Student: How does an antibody grip a site where oily side chains lie among many acidic ones? The target is a calcium-binding protein from Chloroflexota.

Target: MKPIPEDKAREERIGEITADANDIEEIMMGWFAYLDDSIVFPFEAECIEQEQISPLRKGEKVTALELLSEEDSRNDFFVLIEWSGRKMGVPLAQLKPLKVSKETKQAIEDWQYWKARGYEF

Starting antibody Fv: VH: EVQLVQSGAEVKKPGESLKISCKGSGYILNNEFIGWVRQMPGKGLEWMGMILPGLGLTRYSPSFQGQVTISADKSITTAYLQWSSLKASDTAMYYCARLAKFKKTGALDPWGQGTLVTVSS VL: DIVMTQTPLSSPVTLGQPASISCRSSQSIVPDSSINTLSWLQQRPGQPPRLLIYKISNRFSGVPDRFSGSGAGTDFTLKISRVEAEDVGVYYCMQRDLTKVTFGGGTKVEIK

The two are predicted to dock like this:
């Protein structure tokens, strides 16, 4: 599957996020800082992509509560959600934010772009 | 209110090890960037590096890479700065400070009270 | 790495007169950036630094309105409209680029 087309503005922000990174951990730290600074929790979200590690299906609505900072996130970012009265961690990339600020939307979409481009830590 | 409380002043000899601490009071440090700043006697401020305790990730300023170890114990909300073998040139005031979320100030606030380290023969 | 050049190194000022401190960054700071910004710190004698101005021009809580920050691009200014005795100390500009922090060399403000 080909990566999605390059987006100049997103590439510029990603370049700043990963600038001077010497290893995987520095790339993760840059991304965490950007996402944690830019995303306002809580927010309502809808699942847009099914993932192996997540029970969510497309169209399911959840409340995203916080960005998770567990060391073994498998080179991915997870958010804590509340879904039908239960709490669990799911990939940030599978969630479309609803009625959020431009900054929150941009940050989540930048991360989704990173994943869709096939970039890795 | 959030406070950072540092360990007390230290008088050491060259070659000795040292670990100084910075404890968060009134909040959990796991998702906060905690930085360390050196101020040599009569000199300006120098960025040493930082830690994100939740992910256990560190980043060092190039001039401090390999010279010190930054670590944290997230169970007691404490960050550390450590030397394996002190030099007389390590004599300085050492501050910890939180690198606040960009949404708030984006700056270093609050600051710890400082830990004076004196290394002399 | 980013270099912050701060002038003057020392600013002796008559009480009640203005002081102006300049800071030049080796890299441009875009207004409203979510990952890059400039701040000003005050360090009074014998005290830790404290935040004075953040995001170029916003006064931190408890900072008197005689302090103002301005600037764009690579050039930034801290002004004290009427210097008071309590304003004696060293002032630092600080650039944050996501997780990287760089300080200016400092400007000592003192009463002459």
């Amino acid at each position: 599957m080909k990566p999605i087309p390059e987006d100049k503005a997103r590439e510029e922000r990603i370049g700043e996020i990963t600038a001077d990174a010497n290893d995987i951990e520095e790339i993760m730290m840059g991304w965490f800082a950007y996402l944690d600074d830019s995303i306002v929790f809580p927010f309502e979200a809808e699942c847009i992509e099914q993932e192996q590690i997540s029970p969510l299906r497309k169209g399911e609505k959840v409340t995203a509560l916080e960005l998770l900072s567990e060391e073994d996130s498998r080179n991915d970012f997870f958010v804590l959600i509340e879904w039908s009265g239960r709490k669990m961690g799911v990939p940030l990339a599978q969630l479309k934010p609803l009625k959020v600020s431009k900054e929150t939307k941009q940050a989540i979409e930048d991360w989704q772009y990173w994943k869709a481009r096939g970039y890795e830590f | 209110e959030v406070q950072l409380v540092q360990s007390g002043a230290e008088v050491k000899k060259p070659g000795e090890s040292l670990k100084i601490s910075c404890k968060g009071s009134g909040y959990i440090l796991n998702n906060e960037f905690i930085g360390w700043v050196r101020q040599m006697p009569g000199k300006g401020l120098e960025w040493m590096g930082m830690i994100l305790p939740g992910l256990g990730l560190t980043r060092y300023s190039p001039s401090f890479q390999g010279q010190v170890t930054i670590s944290a114990d997230k169970s007691i909300t404490t960050a550390y700065l450590q030397w394996s073998s002190l030099k007389a040139s390590d004599t300085a005031m050492y501050y910890c400070a939180r690198l606040a979320k960009f949404k708030k100030t984006g700056a270093l606030d609050p600051w710890g009270q400082g830990t004076l380290v004196t290394v002399s023969s | 790495d980013i270099v912050m050049t701060q002038t003057p190194l020392s600013s002796p000022v008559t009480l009640g007169q203005p002081a102006s401190i300049s800071c030049r960054s080796s890299q441009s700071i875009v207004p409203d950036s979510s990952i890059n910004t400039l701040s000003w710190l005050q360090q009074r004698p014998g005290q830790p630094p404290r935040l004075l101005i953040y995001k170029i021009s916003n006064r931190f809580s408890g900072v008197p309105d005689r302090f103002s920050g301005s600037g764009a691009g690579t050039d930034f200014t801290l002004k004290i409209s009427r210097v008071e005795a309590e304003d004696v100390g060293v002032y630092y500009c600080m650039q944050r680029d996501l997780t990287k922090v760089t300080f200016g060399g400092g400007t000592k403000v003192e009463i002459k």

Tutor: It has to cover the nonpolar surface while accommodating the charges. All structures and outcomes here are computed predictions, plausible but untested by experiment. Numbering is sequential along each chain; antibody residues are marked heavy or light, and the rest are the target's. The parent is the best design so far.

Student: Heavy Phe33 rests against Met29, Phe32 and Ala33. I claim heavy Phe33→Leu binds better than the parent. Agree or disagree?

Tutor: Disagree; it's predicted to be about equal, so the parent stays. Leucine keeps only Met29, suggesting that the ring's other contacts are dispensable here.

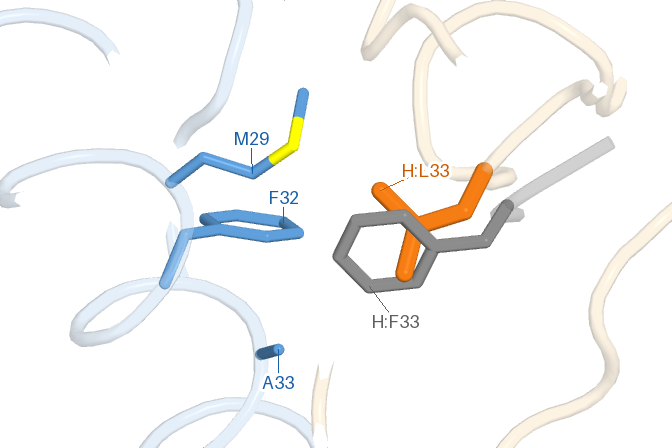
Heavy Phe33→Leu beside Met29, Phe32 and Ala33, with the old side chain gray, the new one orange and target residues blue. Here and below, any dashes link polar atoms that lie close in one sampled model; the text follows the consensus of the predictions, so the two can differ.

Student: Light Ile35 touches Glu16, and light Lys100 forms a salt bridge with Asp20. How would you classify light Ile35→Leu with light Lys100→Gly?

Tutor: Neutral in the predictions, and not kept. Leucine touches Glu16 and Tyr34, while glycine gives up the bridge. Either that bridge matters little or new contacts offset its loss.

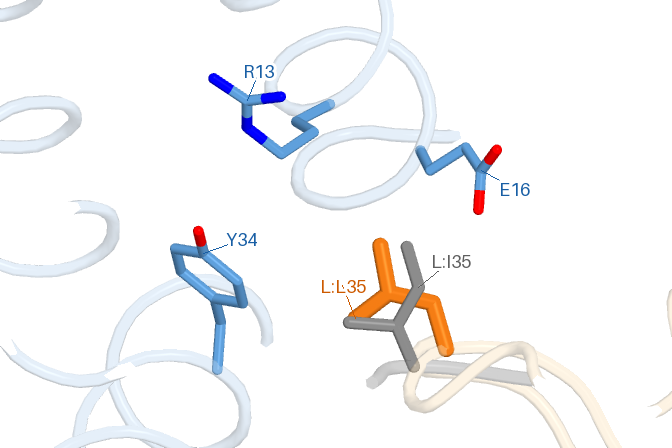
Light Ile35→Leu near Arg13, Glu16 and Tyr34.

Student: Light Arg96 has no steady target contact. Is light Arg96→His an upgrade, together with light Lys100→Met at Asp20's partner?

Tutor: No, a predicted downgrade. No reliable binding arrangement emerges, so contacts cannot explain why.

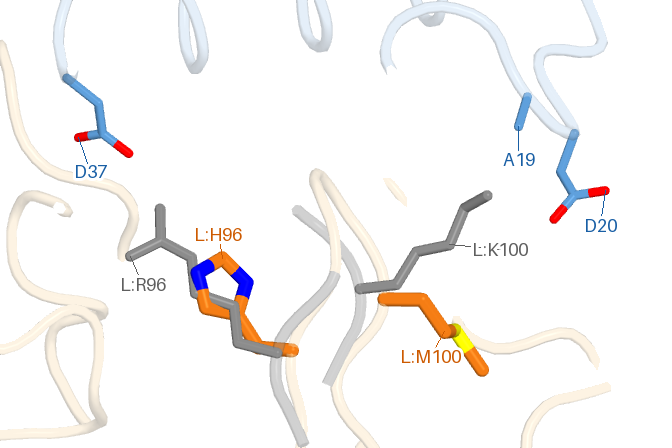
Light Arg96→His and Lys100→Met, overlaid on the parent's pose near Ala19, Asp20 and Asp37.

Student: Heavy Arg59 pairs with Glu26 and hydrogen-bonds to the Asp20 backbone. Suppose I claim heavy Arg59→Val binds better.

Tutor: I disagree; it's expected to bind worse. Valine touches Glu26 and Met29 but makes neither polar link. This acidic patch probably favors a long, positive side chain.

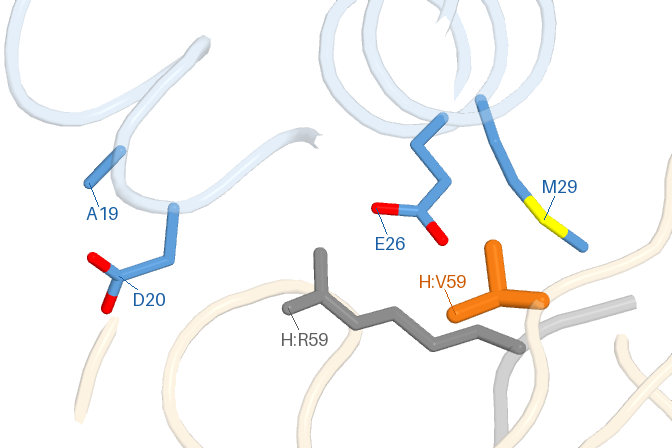
Heavy Arg59→Val near Asp20, Glu26 and Met29.

Student: Heavy Gly54 grazes Ser69 and Glu71, while light Ser34 brushes Tyr34, Asp37 and Ser38. Classify heavy Gly54→Tyr with light Ser34→Ile.

Tutor: Affinity-enhancing, as modelled, and both enter the parent. The antibody shifts. Tyrosine lies against Phe32, Leu67, Leu68, Ser69 and Phe77 and hydrogen-bonds to the Leu68 backbone. Isoleucine meets Glu16, Ile17 and Tyr34, its backbone bonding to Glu16. Both plausibly fill underused space, though their contributions cannot be separated.

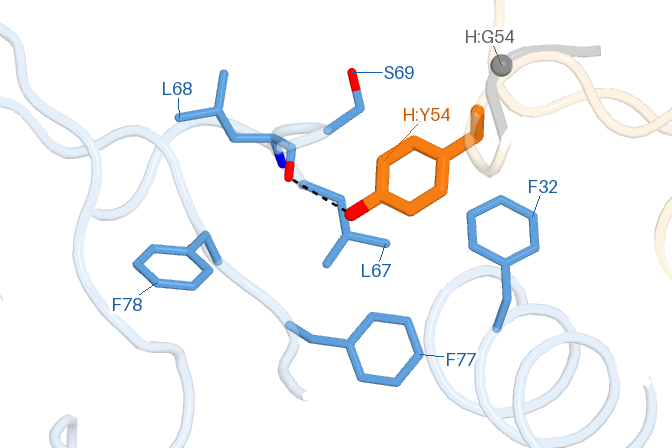
Heavy Gly54→Tyr among Phe32, Leu67, Leu68, Ser69 and Phe77.

Student: Light Ile35 now leans on Ile17. Is light Ile35→Phe an upgrade?

Tutor: Yes, a predicted upgrade, and it carries forward. The ring keeps Ile17 and reaches Gly30 and Ala33. These small helix residues probably leave room for a broad, flat side chain, whose fit outweighs the loss of nearby hydrogen bonds to Glu16.

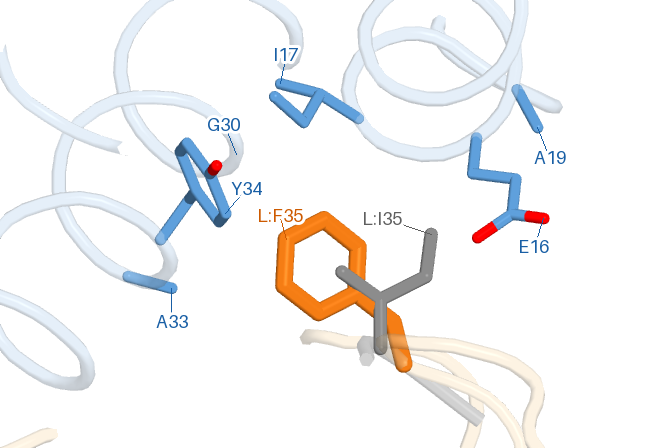
Light Ile35→Phe near Ile17, Gly30 and Ala33.

Student: Heavy Leu55 contacts Met28 and Met29, and heavy Lys101 pairs with Asp36. My claim is that heavy Leu55→Tyr with heavy Lys101→Tyr binds better. Agreed?

Tutor: No; predicted binding is far worse. In a shifted pose, heavy Tyr55 reaches Met28, Phe32, Ser69 and the Leu68 backbone, while heavy Tyr101 only skims Asp36 and Asp37. Heavy Tyr54 loses Phe32 and Leu67. The missing salt bridge, competition between neighboring tyrosines, or both could be responsible.

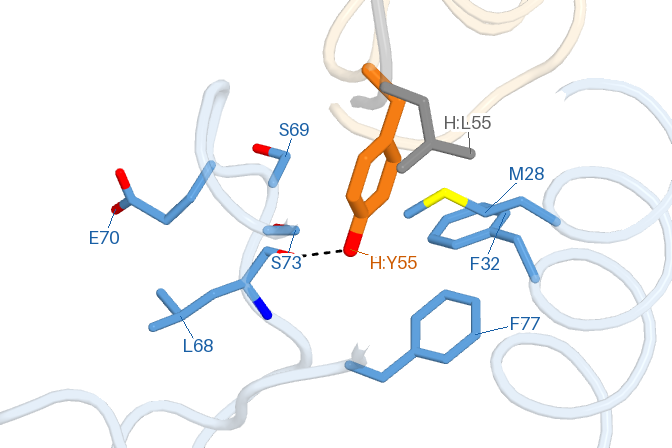
Heavy Leu55→Tyr near Met28, Phe32, Leu68 and Ser69.

Student: Heavy Arg59 now bridges Asp23, Glu25 and Glu26. Classify heavy Arg59→His, with heavy Leu55→Glu beside the two methionines.

Tutor: Strongly affinity-reducing, by prediction. There is no dependable pose to inspect, but removing a positive charge and adding a negative one likely suits this acidic surface poorly.

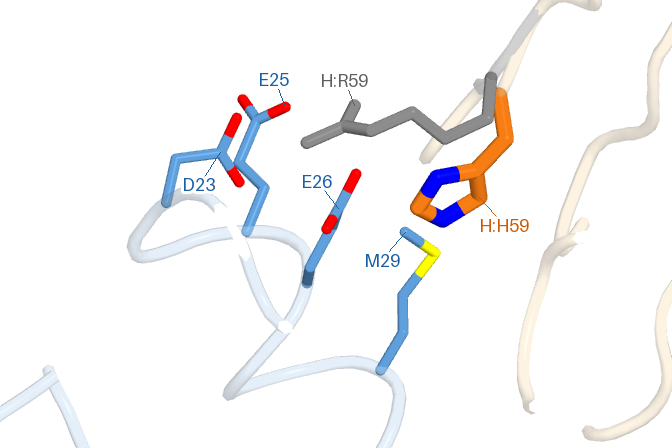
Heavy Arg59→His, overlaid on the parent's pose near Asp23, Glu25 and Glu26.

Student: Heavy Phe33 still covers Met29, Phe32 and Ala33, while light Lys100 now just grazes Asp20 and Asn22. Is heavy Phe33→His with light Lys100→His an upgrade?

Tutor: No, a large predicted downgrade, with the placement uncertain. Since leucine is tolerated at heavy 33 in the starting design, histidine may be too polar there, but the light swap could share the blame.

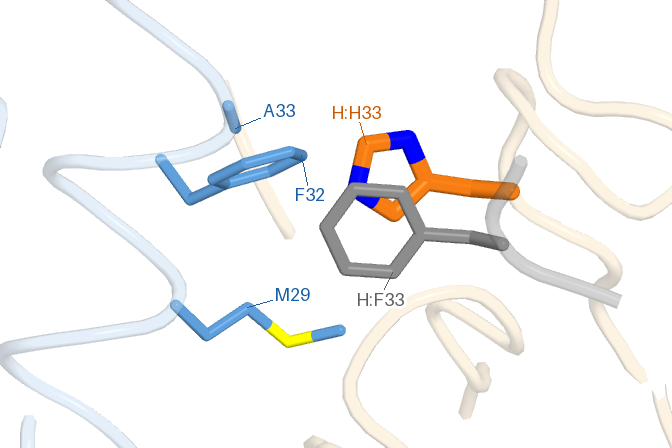
Heavy Phe33→His beside Met29, Phe32 and Ala33.

Student: Heavy Met50 touches Met29, and heavy Leu57 touches Glu25 and Met29. I claim heavy Met50→Val with heavy Leu57→Lys binds better. Do you agree?

Tutor: I disagree; modelled binding is worse. Valine scarcely reaches Met29, and lysine keeps leucine's neighbors without forming a salt bridge. The pose moves, separating heavy Arg59 from Asp23. Looser packing around Met29 may contribute.

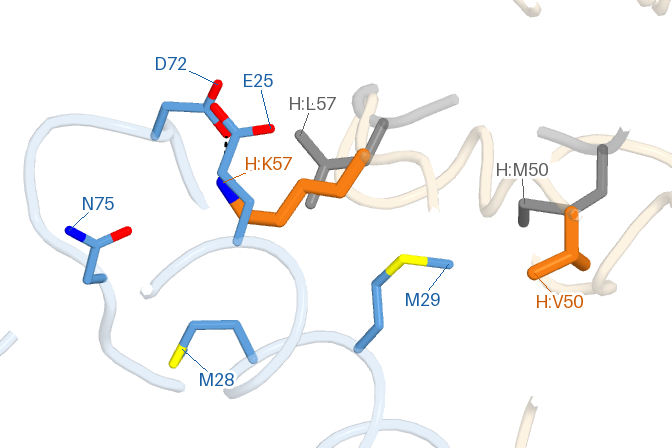
Heavy Met50→Val and Leu57→Lys near Glu25, Met28 and Met29.

Student: Heavy Tyr54 sits among Phe32, Phe77 and Leu67 through Ser69, with heavy Leu55 on the methionines. Where do you class heavy Tyr54→Val with heavy Leu55→Ile?

Tutor: As sharply reducing predicted affinity. Valine retains just Phe32 and Ser69, isoleucine leaves the methionines for Ser69, and heavy Arg59 loses its bridges to Asp23 and Glu25. These side chains, both branched near the backbone, may fit this loop badly.

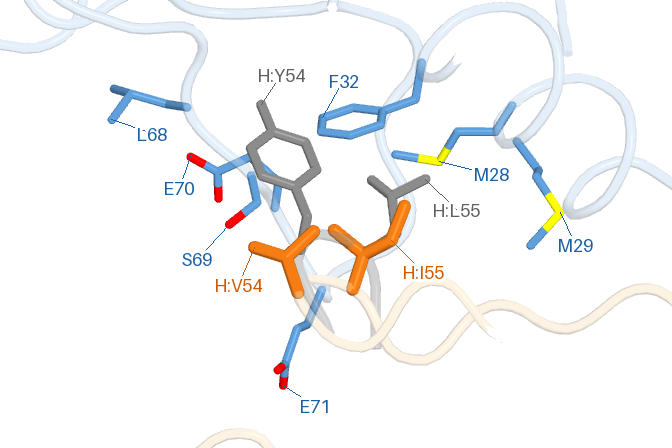
Heavy Tyr54→Val and Leu55→Ile near Met28, Met29, Phe32 and Ser69.

Student: Light Asp97 lies near the similarly charged Asp20. Is light Asp97→Tyr an upgrade when heavy Tyr54→Gly removes the ring beside Phe32?

Tutor: No, more of a predicted sidegrade, so the parent stays. The pose shifts, glycine merely brushes Ser69 and Glu70, and light Tyr97 hydrogen-bonds to Glu16. That bond and relief from repulsion may compensate for the missing ring.

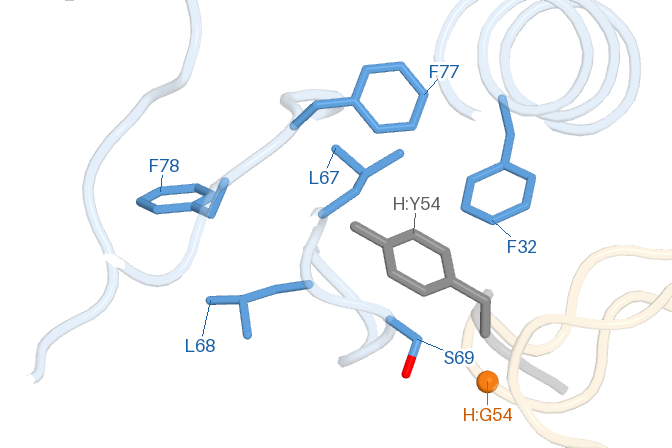
Heavy Tyr54→Gly near Phe32, Leu68, Ser69 and Phe77.

Student: Heavy Leu55 contacts Met28 and Met29, and heavy Leu57 contacts Glu25 and Met29. I claim heavy Leu55→Phe with heavy Leu57→Phe binds better. Agree or disagree?

Tutor: Agree, it's predicted to bind better and becomes the parent. Heavy Phe55 meets Met28, Arg74 and Phe77, while heavy Phe57 keeps Glu25 and Met29 and adds Arg74. Aromatic faces suit methionine and arginine, which may explain the pair's gain.

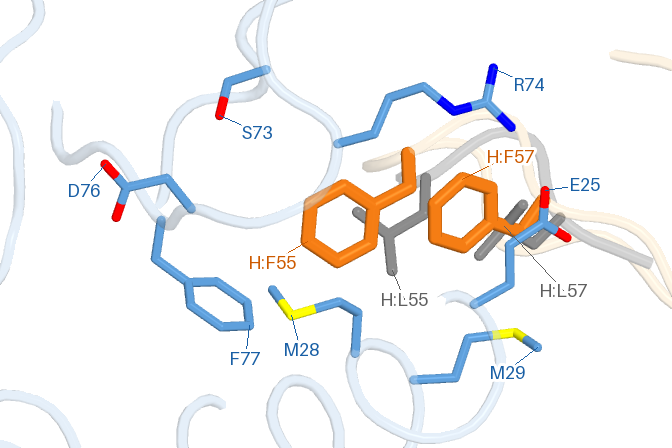
Heavy Leu55→Phe and Leu57→Phe among Glu25, Met28, Met29, Arg74 and Phe77.

Student: With heavy Phe55 so placed, and light Ile34 against Glu16 and Ile17, classify heavy Phe55→Ile with light Ile34→Val.

Tutor: Strongly affinity-reducing, as computed. The antibody repositions, with isoleucine on Met29 and Phe32 and valine over at Lys102 and Glu103. The smaller side chains may no longer support the parent's fit, though neither is tested alone.

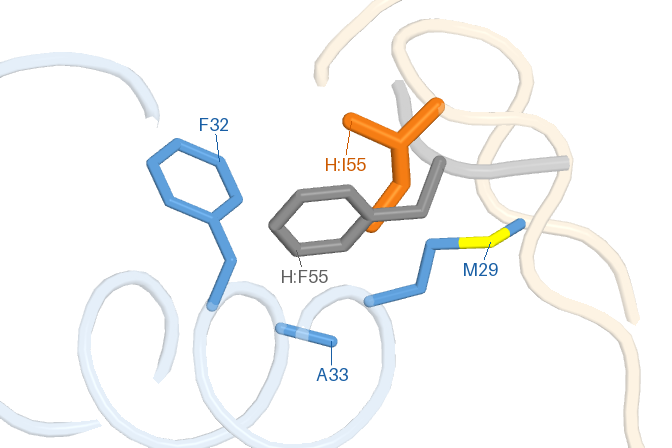
Heavy Phe55→Ile near Met29, Phe32 and Ala33, with the parent overlaid on the variant's pose.

Student: Which design comes out best?

Tutor: The one carrying heavy Tyr54, Phe55 and Phe57 with light Ile34 and Phe35. It's predicted to bind far better than the start.

Its sequence: VH: EVQLVQSGAEVKKPGESLKISCKGSGYILNNEFIGWVRQMPGKGLEWMGMILPYFGFTRYSPSFQGQVTISADKSITTAYLQWSSLKASDTAMYYCARLAKFKKTGALDPWGQGTLVTVSS VL: DIVMTQTPLSSPVTLGQPASISCRSSQSIVPDSIFNTLSWLQQRPGQPPRLLIYKISNRFSGVPDRFSGSGAGTDFTLKISRVEAEDVGVYYCMQRDLTKVTFGGGTKVEIK

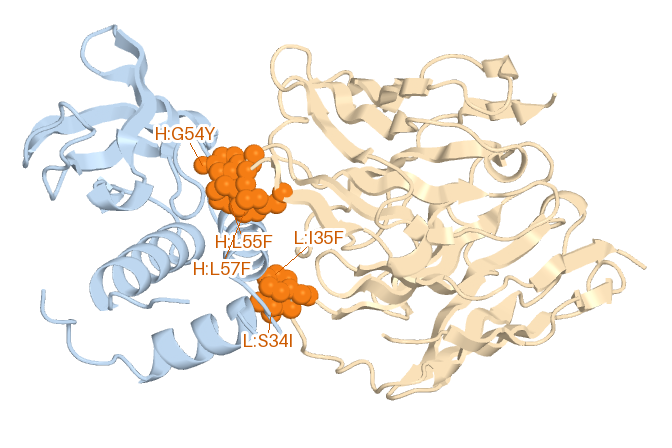
The final complex, with the target pale blue, the antibody pale orange and side chains that differ from the start as orange spheres.

Student: So what does this target want from a binder?

Tutor: The predictions favor aromatic packing bordered by positive charge. Heavy Phe33, Tyr54, Phe55 and Phe57 together cover the region around Met28, Met29, Phe32 and Phe77. Light Ile34 adds nonpolar contact at Ile17, and light Phe35, the one gain isolated to a single swap, covers Gly30 and Ala33. At the edges, heavy Arg59 meets Asp23, Glu25 and Glu26, and heavy Lys101 meets Asp36.

They disfavor variants that remove those two positive charges, put charged residues beside the methionines at heavy 55 or 57, or place isoleucine at heavy 55. Most of these warnings come from paired swaps, so they apply most firmly to the combinations.